# Side-chain replacements in a minibinder against an Rv2179c-like 3'-5' exoribonuclease domain

Target, a 3'-5' exoribonuclease Rv2179c-like domain-containing protein: MTDRVMLDIETLGLDPGATIVALAAVRFDADGVGDTFQRSISMTSCQRAGLTIDAETLDWWLAQDELAKEQLSGGDRLADVLEDFAEWYGDADEIWANSPSFDCDILSAAYDAVGLDEPWDFWNERDFRTLSSFEAAPEPEQAGVEHDALDDAVHQAEIAAETLRRLGEPEVKA

Starting minibinder, 82 residues: MSYEELLERAEEFRRIFRRWVASGARGEAYSEELRARSVRTLAERKPLSAEELRRMVEEEPSNAFLVARYVRSQAREVEAAR

The site on the target combines an aromatic surface, F122 and W123, with many acidic residues, including D105, D112, D117, E118 and E125. Target S99, P100 and S101 adjoin them, and D15 and P16 lie on a separate loop. The binder meets this site mainly through helices 2 and 4, with further contacts from helix 1 and the loop after it.

All structures and binding effects described here are computational predictions, with no experimental measurement behind them. Each trial makes one or two replacements in the template, the best design up to that point, and is judged against it.

## Helix 2 and its surroundings

Trial 1 combines V39A and S62G, and the variant is predicted to bind the target better than the template. In helix 2, V39 lies against target F122 and W123, whereas the smaller alanine touches only F122. Position 62, in helix 4, makes no lasting target contact as serine or glycine. A shorter side chain at 39 may let the helix settle more comfortably against F122, but the effects of the two replacements cannot be separated. Both are carried forward.

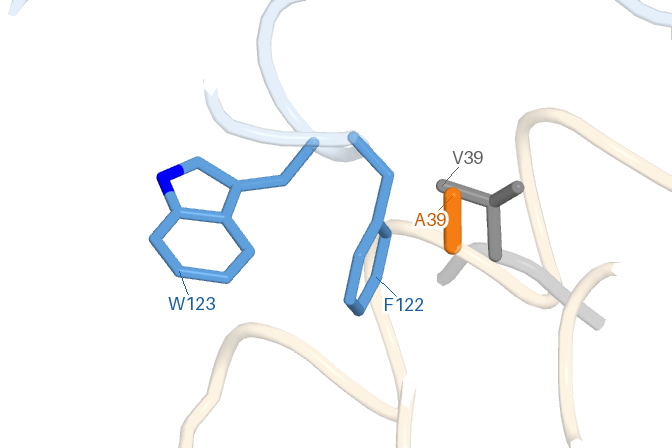
V39A beside target F122 and W123, with the old side chain in gray, the new one in orange and target residues in blue. Throughout, dashed lines are the polar contacts of just the one model drawn; some don't hold up in repeat predictions, and the text doesn't count them.

Trial 2 introduces A39Y and L42M, which together appear to compromise predicted binding severely. Y39 still meets target F122, but M42 gives up the leucine's contact with that ring and only grazes W123. The binder shifts: its V21 leaves target D15, and its E32 loses contact with target S99 and a hydrogen bond to the S101 backbone. New contacts from binder R14 and Y30 evidently do not compensate. Crowding by the tyrosine and looser packing by the methionine are both plausible causes.

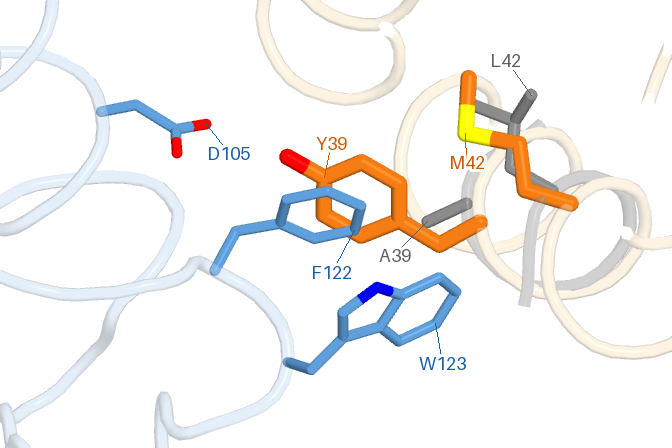
A39Y and L42M near target D105, F122 and W123, with the old binder superimposed on the new pose.

Trial 3 tests R35Q, a large predicted loss for binding. R35, in helix 2, rests against target P100 and S101 and forms salt bridges with D105 and E125. Glutamine is shorter and uncharged, so it can donate hydrogen bonds but cannot balance these carboxylates. The variant cannot be placed reliably on the target, which suggests that the arginine helps anchor the whole binder.

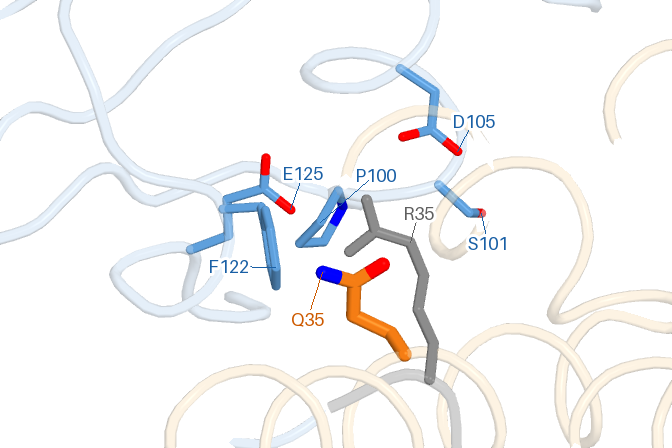
R35Q among target P100, S101, D105, F122 and E125, with the variant superimposed on the earlier design's pose.

Trial 4 pairs R9L with R45K, giving a better predicted binder than the template. Neither position 9 in helix 1 nor position 45 in helix 2 holds a persistent target contact, before or after. The contacts therefore do not explain the gain, and neither replacement can be credited alone. Both join the template.

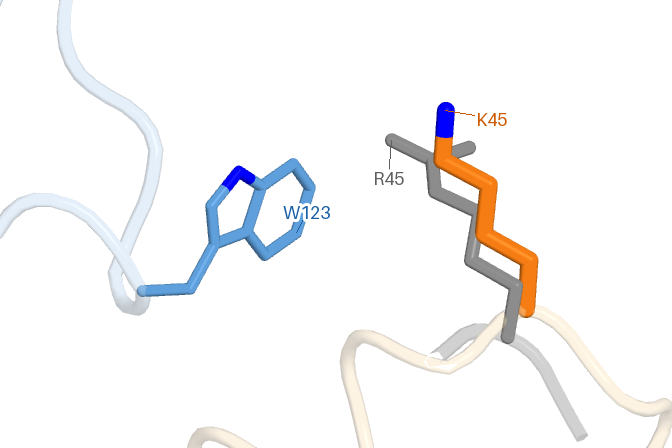
R45K and nearby target W123.

Trial 5 makes the single replacement A39W, which appears to weaken computed binding greatly. The tryptophan contacts target F122, as the alanine does, and finds no additional partner. Elsewhere, binder L66 loses F122, E32 loses target D127, and R72 trades its salt bridge with target E118 for one with D117. Although an aromatic ring might seem a natural partner for F122, the likely reading is that this position has too little room for it and that its bulk disturbs neighboring contacts.

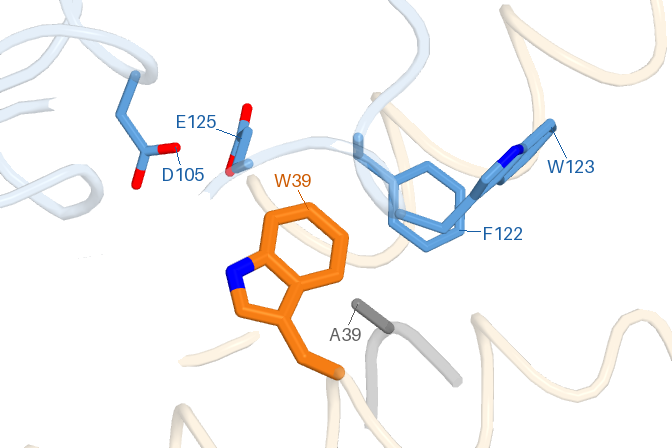
A39W with target D105, F122, W123 and E125.

## The target-facing side of helix 4

Trial 6 tests F65Q, and the predicted binding is weaker than the template's. Binder F65 spans target P16, D105 and A109, linking the separate loop to the helical part of the site. Glutamine retains P16 and D105 but loses A109, and binder R72 also loses its salt bridge with target E118. A broad, nonpolar ring probably covers the proline and alanine better than a narrow side chain ending in a polar amide.

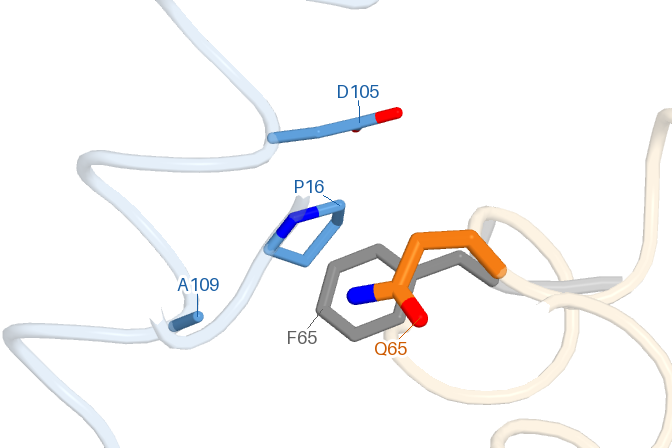
F65Q facing target P16, D105 and A109.

Trial 7 introduces R69T, which appears to reduce predicted binding sharply. Binder R69 forms salt bridges with target D105, E118 and E125, and both touches and hydrogen-bonds to S108. The short, neutral threonine only brushes S108, E118 and F122. Binder E32 gains a hydrogen bond to target S99 and R72 a salt bridge with D117, but these do not make up the difference. The acidic cluster seems to need both the reach and the charge of arginine.

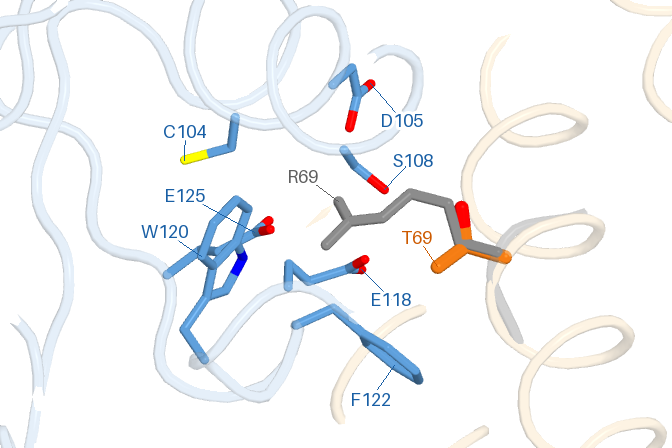
R69T amid target D105, S108, E118, F122 and E125.

## The aromatic surface and the adjoining acidic cluster

Trial 8 combines A39M and L42I in helix 2, and the pair counts as a predicted loss for binding. M39 keeps target F122 and extends to W123, while I42 contacts F122 just as the leucine does. An added contact thus brings no overall benefit. Crowding at 39 would agree with the tryptophan result, although this trial alone cannot divide the effect between the two replacements.

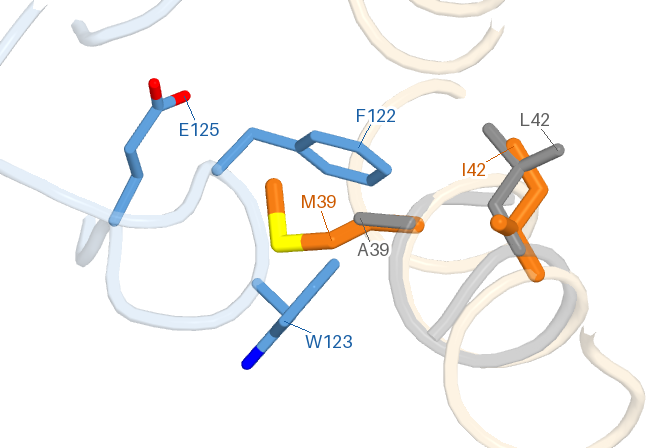
A39M and L42I with target F122, W123 and E125.

Trial 9 pairs R35W with A39Y, and the variant is predicted to bind far worse than the template. W35 still lies against target P100 and S101, and it touches and hydrogen-bonds to D105, but the salt bridges with D105 and E125 are gone. Y39 contacts target F122 and E125 and hydrogen-bonds to the F122 backbone. Meanwhile, binder E32 loses its packing with target S99 and S101 and its bond to the S101 backbone, gaining a salt bridge with target R129. Lost charge at 35 and added bulk at 39 may both contribute, and the new hydrogen bonds do not offset the changes.

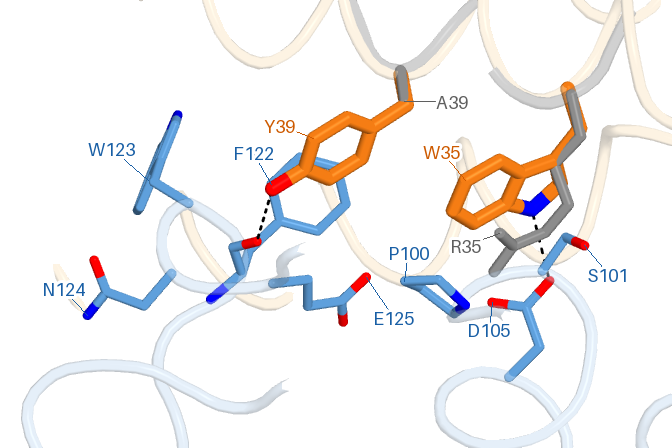
R35W and A39Y near target P100, S101, D105, F122 and E125, with the old binder superimposed on the new pose.

Trial 10 makes L42I alone, which appears to improve predicted binding. Both side chains rest against target F122, while binder R72 loses its packing with target D112 and its salt bridge with E118. These contacts do not account for the gain, though isoleucine, which branches closer to the backbone, may fit the ring better. Because trial 8 uses the same template, the comparison points to A39M as the source of that loss. L42I is carried forward.

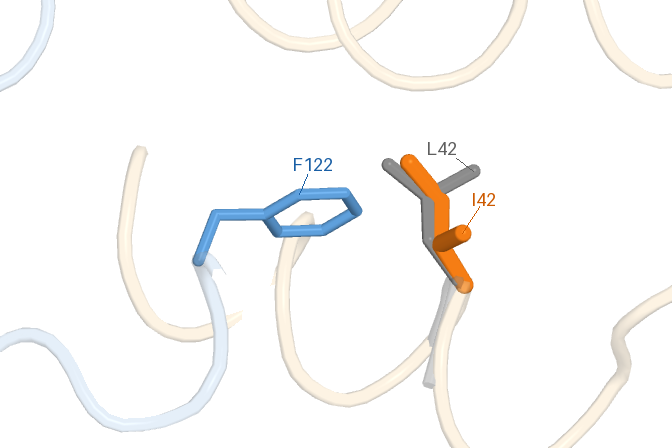
L42I beside target F122.

Trial 11 tests Y70L in helix 4, a large loss in computed binding. Leucine remains in contact with target F122, binder R26 gains packing with target D15, and R72 regains its salt bridge with E118. The contacts alone thus leave the result unexplained. One possibility is that the flat tyrosine ring supports F122, or the binder's own helices, in a way that a smaller aliphatic group cannot.

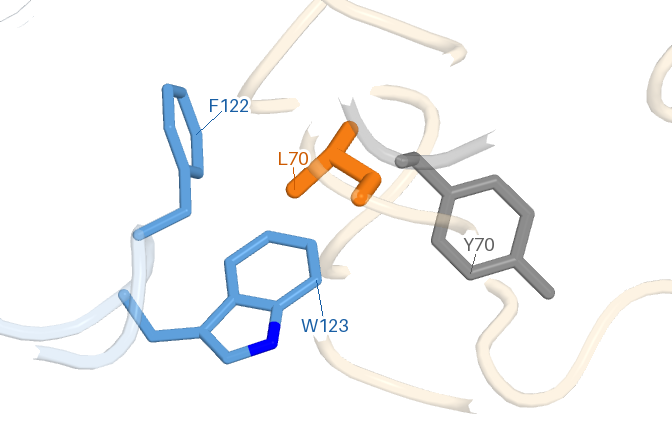
Y70L near target F122 and W123.

Trial 12 repeats R35Q on the present template, and again the variant is a far poorer predicted binder. The arginine's salt bridges with target D105 and E125 cannot form with glutamine, and no dependable bound arrangement emerges. The replacements adopted since trial 3 apparently do not relieve the need for this residue.

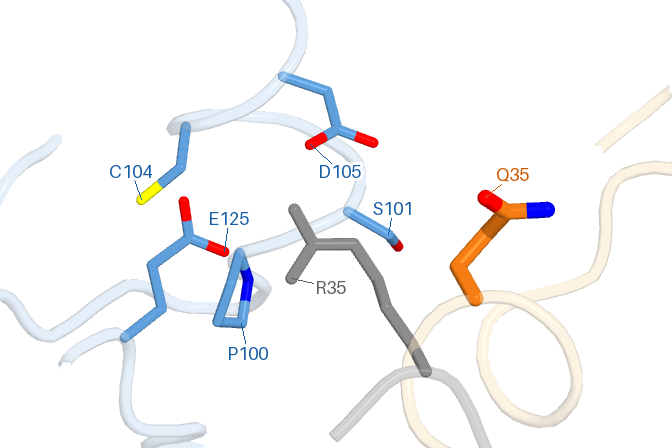
R35Q with target P100, S101, C104, D105 and E125.

Trial 13 introduces A43K and L66R, which together appear to undermine predicted binding severely. In the template, A43 in helix 2 touches target W123, and L66 in helix 4 touches F122. The variant has no well-defined position on the target, so its contacts cannot be read. Both replacements put long, charged side chains where nonpolar ones meet aromatic rings. Either could be responsible, and the site's overall acidity does not rescue the pair.

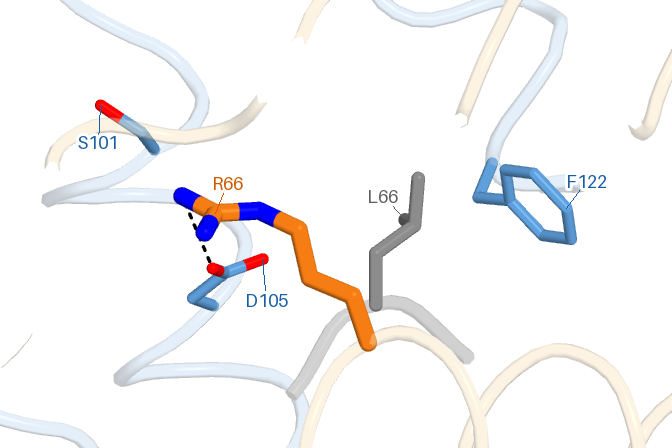
L66R near target S101, D105 and F122.

## The serine patch, helix 3 and the P16 loop

Trial 14 combines R19E and E32S, and the pair is predicted to be a loss for binding. Position 19, in helix 1, has no sustained target contact in either form. E32, in helix 2, lies against target S99, S101 and D127 and hydrogen-bonds to S101, including its backbone. Serine touches and hydrogen-bonds to D127 but no longer reaches S99 or S101. Removing a negative charge beside D127 might be expected to help, yet the lost S101 bonds may matter more. A contribution from R19E cannot be excluded.

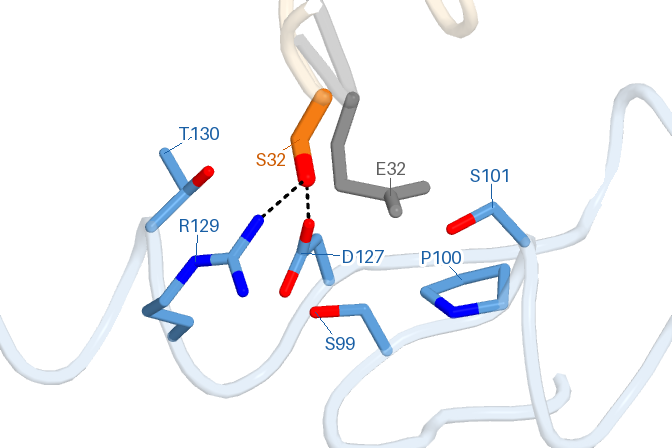
E32S with target S99, P100, S101, D127 and R129.

Trial 15 tests M56L, and the variant is predicted to bind about as well as the template. This helix 3 position makes no regular target contact with either residue, and the only contact change is that binder R72 again lies against target D112. A near-neutral result is reasonable for an exchange of similar nonpolar side chains away from the interface. The template keeps M56.

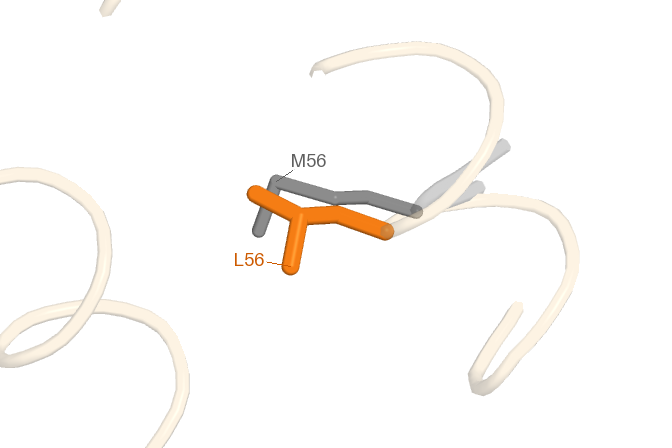
M56L, with no target residue close enough to be drawn.

Trial 16 introduces F65K, which appears to impair predicted binding greatly. The phenylalanine's contacts with target P16, D105 and A109 give way to a complex whose arrangement is uncertain. Lysine could in principle pair with D105, but it offers little flat, nonpolar surface for P16 and A109. Together with F65Q, this suggests that the position depends on hydrophobic coverage despite its acidic neighbor.

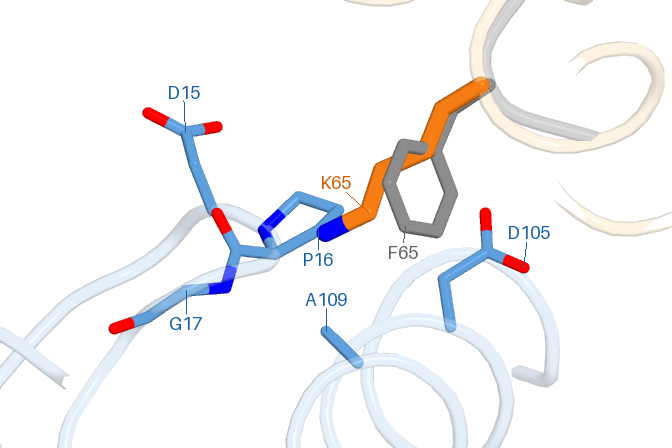
F65K near target D15, P16, D105 and A109, with the variant superimposed on the earlier design's pose.

## The interface as a whole

The best design overall comes from trial 10 and carries R9L, V39A, L42I, R45K and S62G. It is predicted to bind far better than the starting design, and its interface is modelled with confidence.

Final minibinder: MSYEELLELAEEFRRIFRRWVASGARGEAYSEELRARSARTIAEKKPLSAEELRRMVEEEPGNAFLVARYVRSQAREVEAAR

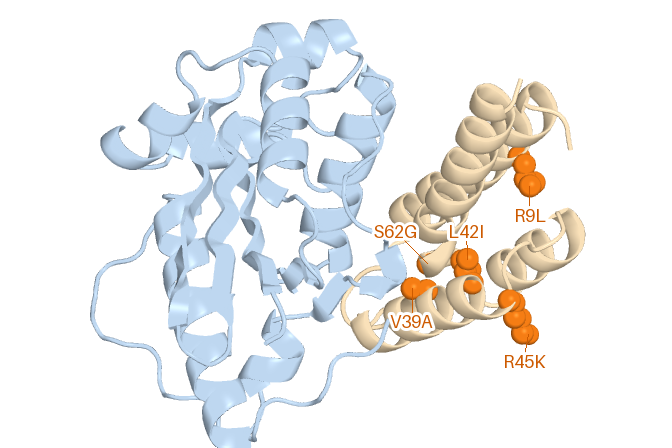
The final complex, with the target in pale blue, the binder in pale orange and the side chains that differ from the start as orange spheres.

The predictions favor long, positively charged side chains aimed into the target's acidic cluster: binder R35 against D105 and E125, and R69 against D105, E118 and E125. They also favor keeping binder E32, which hydrogen-bonds to target S101, although it is tested only in a pair. In the final model, binder R14, R26, R72 and R76 add salt bridges to target D15, D112 and D117, but these residues are never replaced, so their importance is unknown.

Around target F122 and W123, the predictions favor closely fitted, largely nonpolar side chains: a small alanine at binder position 39, isoleucine at 42 and the tyrosine ring at 70, with A43 and L66 retained. At binder position 65, they favor phenylalanine across target P16 and A109. The changes they disfavor are bulk at 39, loss of the arginine at 35 or 69, leucine at 70, a polar or charged residue at 65, and positive charges at 43 and 66 together. On this acidic target, positive charge appears useful where it meets carboxylates without displacing nonpolar packing.